# Shaping a minibinder against anthranilate synthase

A tyrosine lies at the heart of this site on the amidotransferase component of anthranilate synthase, its ring meeting successive turns of one binder helix. The binder is a helical miniprotein of 94 residues. All structures and outcomes here are computed, and none was measured in a laboratory.

Target sequence: MILVVDHYDSFTYNLVQLIESLGHATEVVKSDAEPAGALVERAPAGVVLSPGPGRPETAGCFTELLELLPAATPVLGVCLGHQAIGVEYGGTVDRTDPVHGKASSVHHDGSDLFAGVSNPFDAGRYHSLVVERDDLPAKLELTAWTDDGLVMATGHRELPRFGVQFHPESILTPEGPTIVRNFLTLTG

Starting binder: NREVREFLEELREFLSKVDGMTVKDRMLVLFYITSRVVYLYNEALEGPEENEELFEKLIEILMEGKEANKAIGNREAFRRFLQKAIQLIEEYLQ

Predicted starting complex, target first:
Amino acid sequence: MILVVDHYDSFTYNLVQLIESLGHATEVVKSDAEPAGALVERAPAGVVLSPGPGRPETAGCFTELLELLPAATPVLGVCLGHQAIGVEYGGTVDRTDPVHGKASSVHHDGSDLFAGVSNPFDAGRYHSLVVERDDLPAKLELTAWTDDGLVMATGHRELPRFGVQFHPESILTPEGPTIVRNFLTLTG
Amino acid sequence: NREVREFLEELREFLSKVDGMTVKDRMLVLFYITSRVVYLYNEALEGPEENEELFEKLIEILMEGKEANKAIGNREAFRRFLQKAIQLIEEYLQ
């Protein structure tokens, strides 16, 4: 069972439908409906942190959940969730020029989530915040980026914790199902 | 204020085109609208508090995933979705 933690995102159910189409059962919970400890007690095979409004530091239970989940539990953060993984492990999230619902060319390093993914690939984006590249913490690896160097994905060097700034659930991200499938293989 | 009025005009433009929208069109429009709401909400957090309340209400209307998914699948539901947001902003700007 994959736990999807919803921080009030319009597309949470598109993300759920994508995960379920890949053969994994889901449970959806609002990011502020239950304490993080209660979510950990559900013993999910993997966790997905949704997009949503606001800053990652105050995105409901996102950062507390990252602290309390067993080390081996895979986590995928999408947009806001990616930013939460960034700040949890010591990164900085700051403003960037906004992107309002359009595709960008994204380059990647071929690791983990990007196995078998075209390089570059088109990805749908909306955001005005980004994990800063220049002070990326030692625990996080840059795994995808735009032509002008914006961070588009990170992976934790030791733990199965991955973040993507773009939206794999969007019709603007044709490689999205492959990326999500690569994550789901880690959940067993 | 200026950005709020600009967003209102964008919503009115989308509403005027609803009859011609496919499911794919509604998905793309919603992706854009969500982007604008999130951006403006995030700006309101650092600016005048009056706009923060407006965008909190817009999030409640526009960013509930089950309702957004239903609106994507049904043209009349999508029309009502846009109309509700427009009405909220119009009342706010009075």
């Amino acid at each position: 069972m994959i736990l999807v933690v919803d921080h009030y995102d319009s597309f949470t159910y598109n993300l759920v439908q994508l995960i379920e189409s890949l053969g994994h059962a889901t449970e959806v919970v609002k990011s502020d409906a239950e304490p993080a400890g209660a979510l950990v007690e559900r013993a999910p095979a993997g966790v997905v942190l949704s997009p949503g409004p606001g800053r990652p530091e105050t995105a409901g239970c996102f950062t507390e959940l990252l602290e309390l989940l067993p080390a081996a539990t895979p986590v995928l953060g999408v947009c806001l969730g990616h930013q939460a993984i960034g700040v949890e492990y010591g990164g900085t999230v700051d403003r960037t020029d906004p992107v309002h619902g359009k595709a960008s060319s994204v380059h990647h390093d071929g690791s983990d989530l990007f196995a078998g993914v075209s390089n570059p690939f088109d990805a749908g984006r909306y955001h005005s915040l980004v994990v800063e590249r220049d002070d990326l913490p030692a625990k996080l690896e840059l795994t995808a980026w735009t032509d002008d160097g914006l961070v588009m994905a990170t992976g934790h060097r030791e733990l199965p914790r991955f973040g993507v700034q773009f939206h794999p659930e969007s019709i603007l991200t044709p490689e999205g199902p492959t990326i999500v499938r690569n994550f789901l293989t880690l959940t067993g | 204020n200026r950005e709020v009025r600009e967003f209102l005009e964008e919503l009115r433009e989308f509403l005027s085109k609803v009859d011609g929208m496919t499911v794919k069109d509604r998905m793309l429009v919603l992706f854009y609208i969500t982007s604008r709401v999130v951006y403006l909400y995030n700006e309101a957090l650092e600016g005048p508090e009056e706009n923060e309340e407006l965008f909190e209400k817009l999030i409640e209307i526009l960013m509930e995933g089950k309702e957004a998914n239903k609106a994507i699948g049904n043209r009349e539901a999508f029309r009502r979705f846009l109309q509700k947001a427009i009405q909220l902003i119009e009342e706010y700007l009075q």

The binder's second helix runs across the site, placing Phe31, Thr34, Ser35 and Val38 against that target tyrosine, Tyr126. One end of the helix covers target Ile171 and Leu172, and the other reaches target Gly54 and Arg95. Alongside it, the third helix faces the target segment from Tyr8 to Tyr13. Each variant is made from the best design so far and compared with it.

## Around target Ser10 and Phe11

The first variant changes binder Met27 to Ile, Gly65 to Trp and Ile72 to Tyr, and the prediction hardly moves. Ile27 rests on target Ile171 as methionine did. Trp65, in the third helix, makes fuller contact with target Ser10 than glycine, while Tyr72, in a loop, finds no lasting partner. Binder Leu30 leaves target Ser10 and Phe11, so gains and losses may cancel. The starting design is kept.

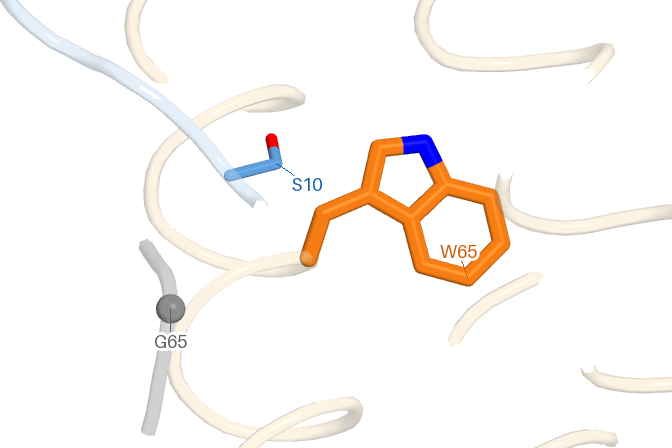
Gly65 to Trp beside target Ser10, with the old binder laid onto the new pose; in close-ups the old side chain is gray, the new one orange and target residues blue. Throughout, dashed lines are the polar contacts of just the one model drawn; some don't hold up in repeat predictions, and the text doesn't count them.

Changing binder Thr34 to Glu, Glu52 to Lys and Arg75 to Lys brings a large predicted loss. Of these, only Thr34 touched the target, hydrogen bonding to Ser10 and leaning on Tyr126. The variant cannot be placed reliably, so any explanation is an inference: a longer, negative side chain may fit poorly near target Asp9.

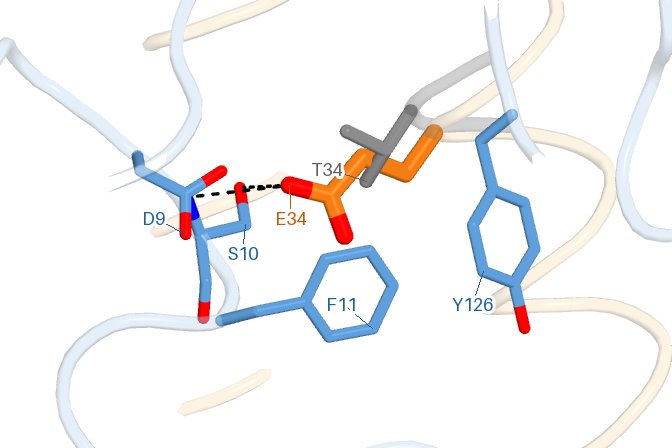
Thr34 to Glu among target Asp9, Ser10, Phe11 and Tyr126.

With binder Thr34 to Ile and Arg75 to Lys, the modelled interface deteriorates sharply, and no dependable pose emerges. Isoleucine keeps threonine's branched shape but lacks the hydroxyl that bonded to target Ser10. Arg75, in the fourth helix, had no steady contact, although this variant cannot clear that mutation of a role.

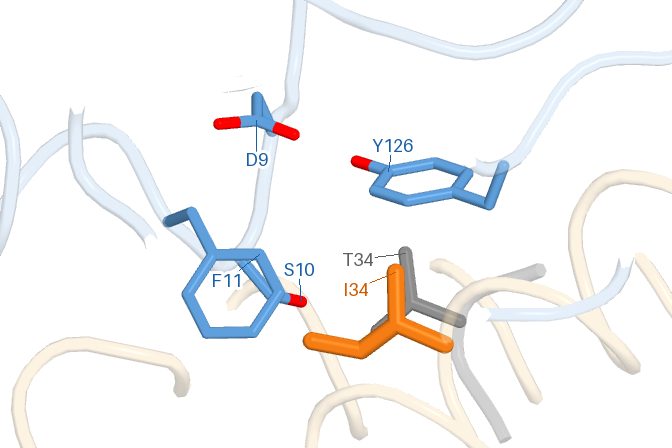
Thr34 to Ile beside target Asp9, Ser10, Phe11 and Tyr126.

Binder Thr34 to Gln with Arg36 to Tyr is far less likely to bind, by the model. Arg36 lay against target His100, and the new contacts are too uncertain to read. Glutamine is neutral and can still hydrogen bond, so its length may be a problem, but the tyrosine could also be responsible.

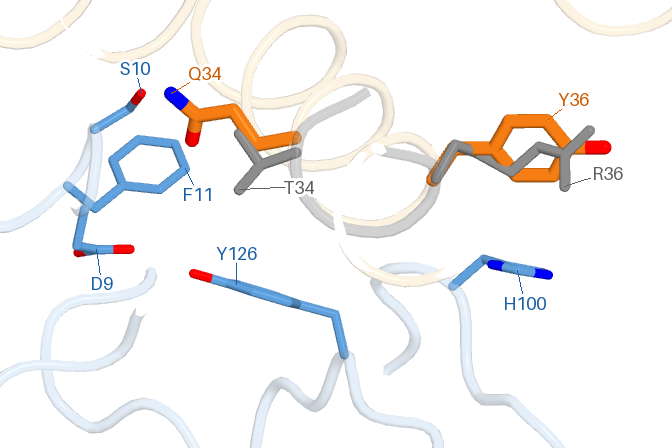
Thr34 to Gln and Arg36 to Tyr, with target Ser10, Phe11, His100 and Tyr126.

Pairing binder Thr34 to Tyr with Asn42 to Ser gives a large predicted loss and no settled pose. A ring may crowd the space between target Ser10 and Tyr126, while serine may be too short to replace Asn42's hydrogen bond to the backbone of target Gly54. The starting binder remains the best design so far.

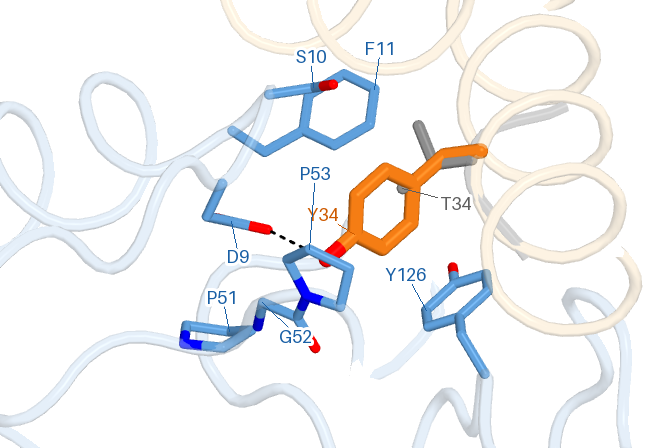
Thr34 to Tyr near target Ser10, Phe11, Pro53 and Tyr126.

## The flanks at target Ile171, Pro53 and Tyr8

When binder Lys24 goes to Met and Ile59 to Ala, the modelled interface improves. Met24, early in the second helix, meets target Ile171 as lysine did, but brings no charge to that nonpolar surface. In the third helix, Ala59 gives up target Pro53, which binder Leu62 now covers. Binder Leu45 reaches target Gly54, and binder Thr34 trades its hydrogen bond to target Ser10 for contact with Phe11. The helices may have settled differently, though neither mutation can be credited alone. Both are carried forward.

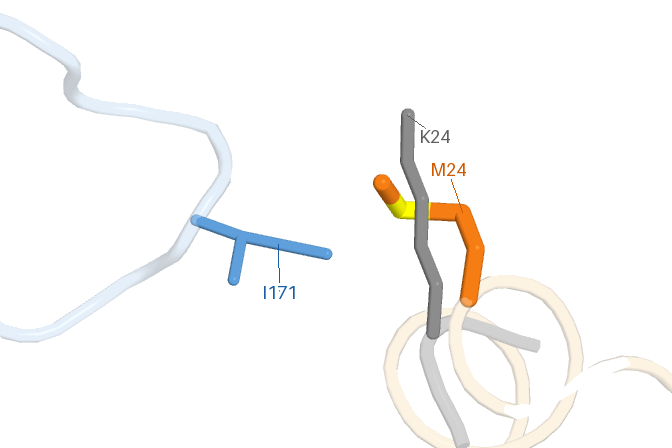
Lys24 to Met beside target Ile171.

A large predicted loss follows binder Leu45 to Tyr, Leu62 to Ser and Lys66 to Arg. Position 45 shifts from target Gly54 to Arg55. Ser62 leaves target Pro53 and hydrogen bonds to the backbone of Tyr8, while Arg66 keeps the salt bridge to target Asp6 and bonds to the backbone of Asp9. Binder Met63 also loses target Tyr8. The new hydrogen bonds, which must compete with water, may not repay the lost nonpolar packing.

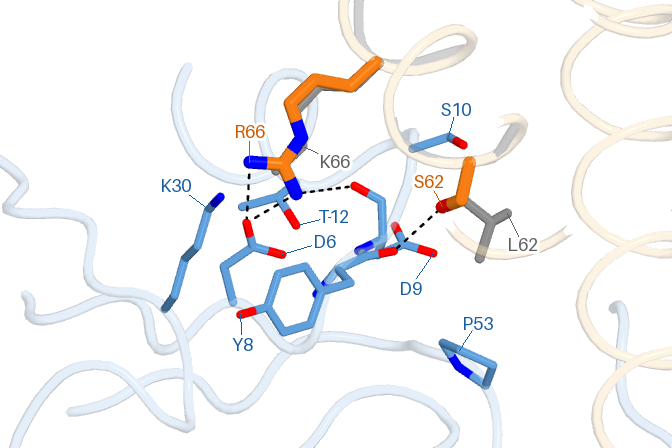
Lys66 to Arg and Leu62 to Ser, with target Asp6, Tyr8, Asp9, Ser10 and Pro53.

## The central surface at target Tyr126 and His100

Mutating binder Phe31 to Thr and Arg36 to Lys makes the design less likely to bind, by the model. Phe31 filled a pocket lined by target Phe11, Gly101, Gly124, Arg125, Tyr126, His167, Ser170 and Leu172, whereas threonine reaches only Tyr126. Lys36 preserves the contact with target His100, so the emptied pocket is the likelier cause.

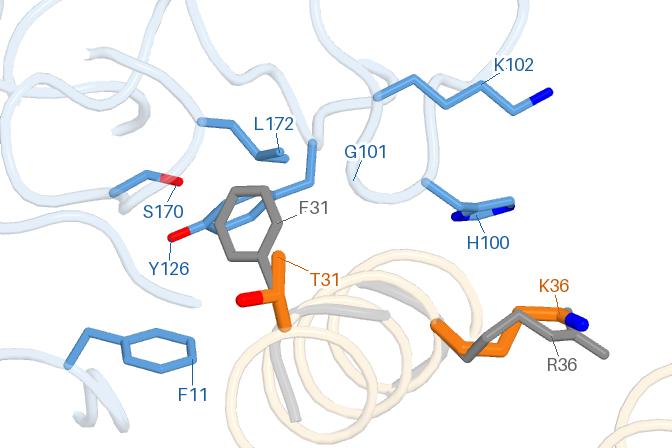
Phe31 to Thr and Arg36 to Lys, with target Phe11, His100, Tyr126, Ser170 and Leu172.

Binder Ser35 to Phe, together with Met63 to Ile, produces a steep predicted loss. Serine sat against target His100 and Tyr126, and the ring additionally touches Pro98, Val99 and His127. However, binder Phe31 loses target Gly101, Gly124 and Arg125, and Ile63 falls short of target Tyr8. Bulk at position 35 may lever Phe31 partly out of its pocket, so a residue's new contacts must be weighed against what its neighbours lose.

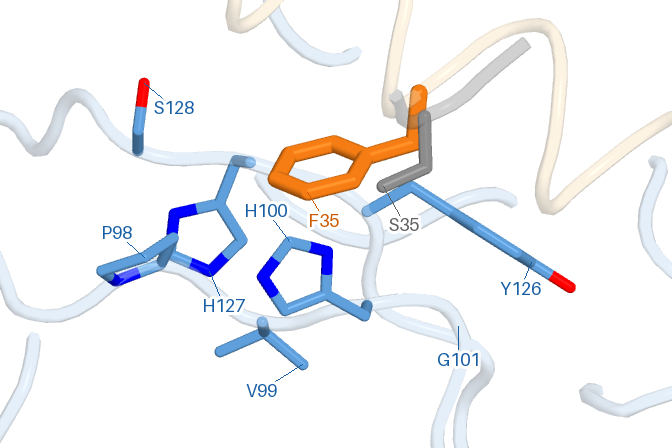
Ser35 to Phe among target Pro98, Val99, His100, Tyr126 and His127.

Returning binder Met24 to Lys while changing Thr34 to Ile yields a predicted gain, and both mutations are kept. Lys24 only grazes target Ile171. Ile34 lies against target Ser10 and Phe11, where threonine had met Phe11 and Tyr126. Since the hydroxyl had already lost its hydrogen bond, a nonpolar side chain may now suit the neighbouring ring. The earlier Ile34 variant, which fared so poorly, differs only in having Ile59 and Lys75 instead of Ala59 and Arg75. A mutation's outcome therefore has to be read in the context of the whole sequence.

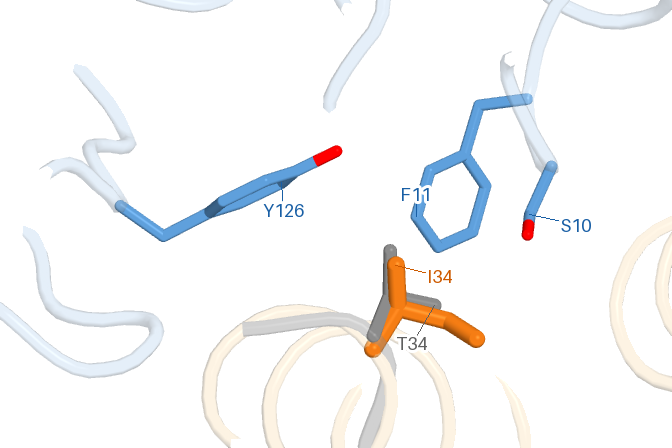
Thr34 to Ile with target Ser10, Phe11 and Tyr126.

## The binder's framework and the rim at target Tyr13 and His100

With binder Arg12 to Lys and Gly47 to Asn, the modelled interface deteriorates severely, leaving no trustworthy pose. Neither Arg12, in the first helix, nor Gly47, in the loop after the second, steadily touched the target, so contacts do not explain this. Glycine may permit a turn that the fold needs.

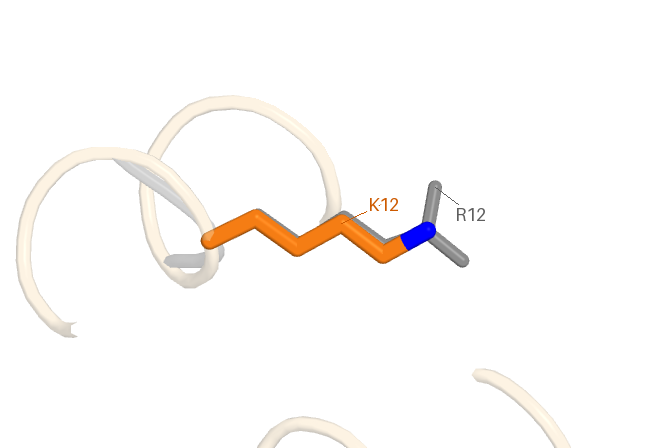
Arg12 to Lys, with the variant laid onto the earlier design's pose and no target residue close enough to draw.

Binder Lys70 to Ile and Asn74 to Asp leave the prediction essentially unchanged and are not kept. Isoleucine, late in the third helix, rests on target Tyr13 just as lysine did, and loop position 74 stays out of contact. Either side chain at position 70 can presumably offer the ring a hydrocarbon surface.

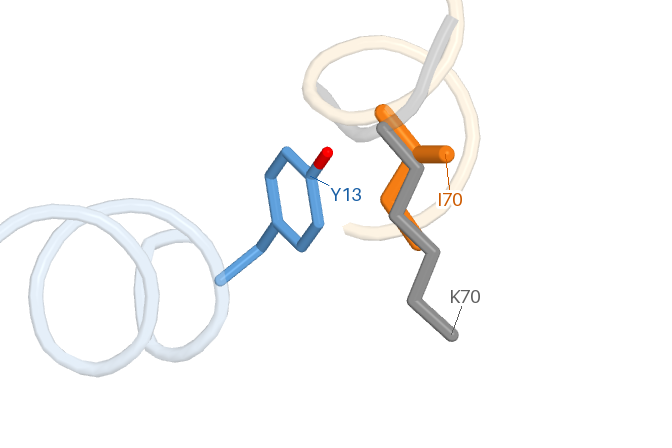
Lys70 to Ile beside target Tyr13.

The variant carrying binder Ser35 to Ile and Glu43 to Asp is much less likely to bind, by the model, and its placement is uncertain. Ser35 was tucked against target His100 and Tyr126, hydrogen bonding to the backbone of Gly101. Isoleucine, like phenylalanine, adds bulk and removes that hydroxyl. Shortening Glu43 could also strain its salt bridge to target Arg95.

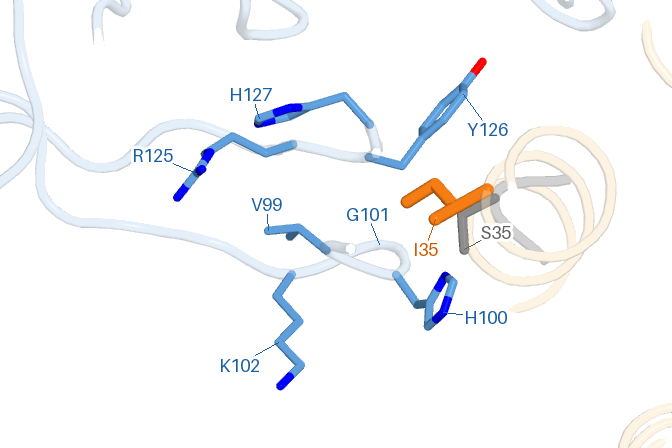
Ser35 to Ile near target His100, Gly101 and Tyr126, with the variant laid onto the earlier design's pose.

Combining binder Val37 to Ala, Lys70 to Ile and Gln87 to Glu is neutral in the model. Ile70 again meets target Tyr13, while positions 37 and 87 have no steady partner before or after. Binder Ser35 gains hydrogen bonds to target Val99 and His100, and binder Glu46 a salt bridge to target Arg55, without evident net benefit. The variant is set aside.

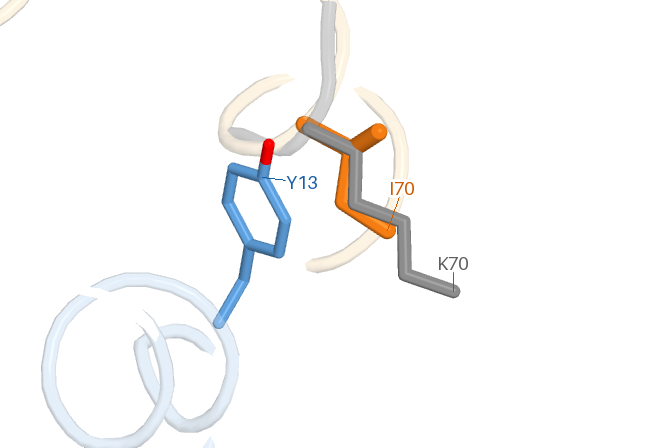
Lys70 to Ile and the nearby target Tyr13.

Changing binder Lys24 to Arg and Arg36 to Phe brings neither a predicted gain nor a loss. Arg24 lies more fully on target Ile171, and Phe36 takes over the contact with target His100. These positions seem to tolerate some variety, and the best design so far stands.

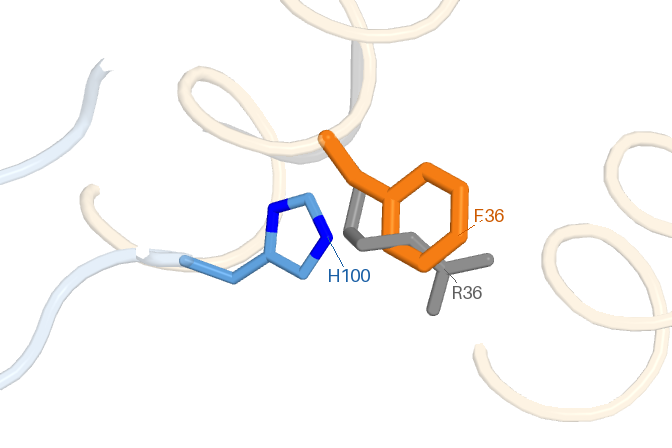
Arg36 to Phe beside target His100.

## Across the site from target Leu172 to Tyr8

Binder Leu28 to Phe with Asn42 to Arg causes a large predicted loss, with no reliable arrangement of the complex. Leu28 fitted against target Ile171 and Leu172, where a rigid ring may be too large. Asn42 bonded to the backbone of target Gly54, and arginine may overshoot where serine would fall short. Neither replacement of Asn42 is tested alone.

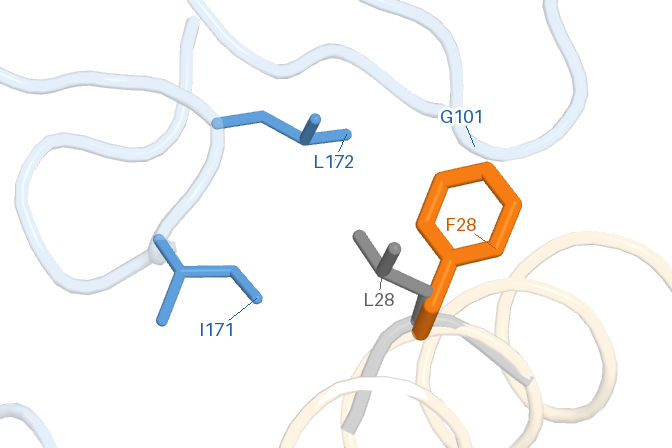
Leu28 to Phe near target Gly101, Ile171 and Leu172, with the variant laid onto the earlier design's pose.

After binder Met27 to Gln and Ile34 to Ala, the modelled interface deteriorates greatly. Met27 covered target Ile171, and Ile34 covered target Ser10 and Phe11. No clear pose is available, but both mutations remove nonpolar surface, one by adding an amide and the other by shrinking, which could explain the result.

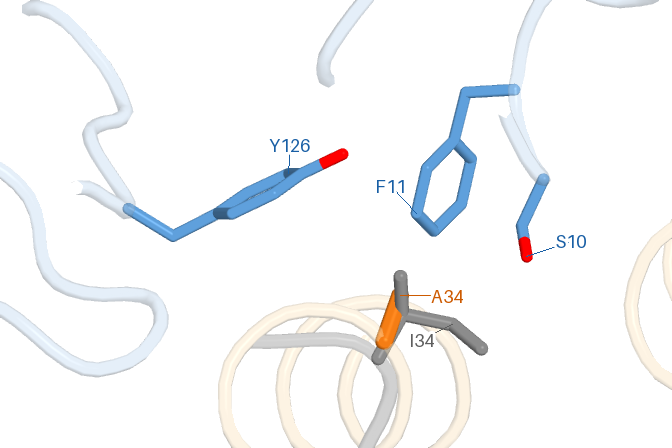
Ile34 to Ala with target Ser10, Phe11 and Tyr126.

Binder Phe55 to Met, Ala59 to Ile and Lys70 to Ile together make the design more likely to bind, by the model, and are carried forward. All lie in the third helix. The restored Ile59 reaches target Tyr8, which alanine did not, Ile70 holds the contact with target Tyr13, and position 55 stays off the target. Binder Glu46 also gains a salt bridge to target Arg55. Both Ile70 and that bridge have appeared without a predicted gain, which points toward position 59 or 55 without isolating either.

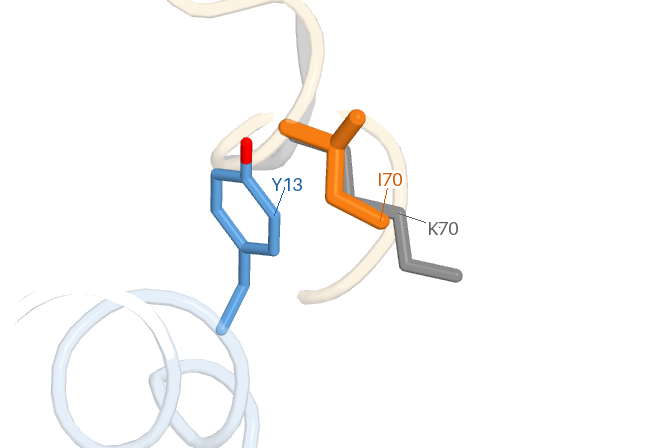
Lys70 to Ile next to target Tyr13.

## The whole interface

This last variant is the best design overall, with a confidently modelled interface and a large predicted gain over the start. Because positions 24 and 59 have reverted, its net mutations are Thr34 to Ile, Phe55 to Met and Lys70 to Ile.

Final binder: NREVREFLEELREFLSKVDGMTVKDRMLVLFYIISRVVYLYNEALEGPEENEELMEKLIEILMEGKEANIAIGNREAFRRFLQKAIQLIEEYLQ

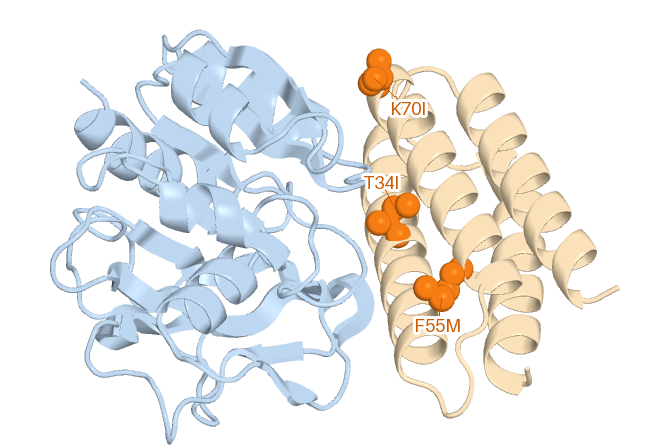
The final complex, with the target pale blue, the binder pale orange and side chains that differ from the start as orange spheres.

The predictions favor a binder whose second helix seats an aromatic ring, Phe31, in the pocket beside target Tyr126, with nonpolar Met27 and Leu28 covering the patch at target Ile171 and Leu172. They favor a medium, branched side chain at binder position 34, isoleucine or threonine depending on context, and a small serine at 35. Further along, the favored contacts turn polar: binder Asn42 bonds to the backbone of target Gly54, and binder Glu43 and Glu46 pair with target Arg95, the latter also with Arg55. On the third helix, nonpolar Ile59, Leu62, Met63 and Ile70 cover target Tyr8, Pro53 and Tyr13, while binder Lys66 pairs with target Asp6.

Binder positions 24, 36 and 70 allow some freedom. The predictions argue against shrinking Phe31, enlarging Leu28 or Ser35, replacing Asn42, putting a long or tiny side chain at 34, and making Met27 or Leu62 polar. Each of these cautions comes from variants with several mutations, and even changes away from the interface can upset the modelled complex.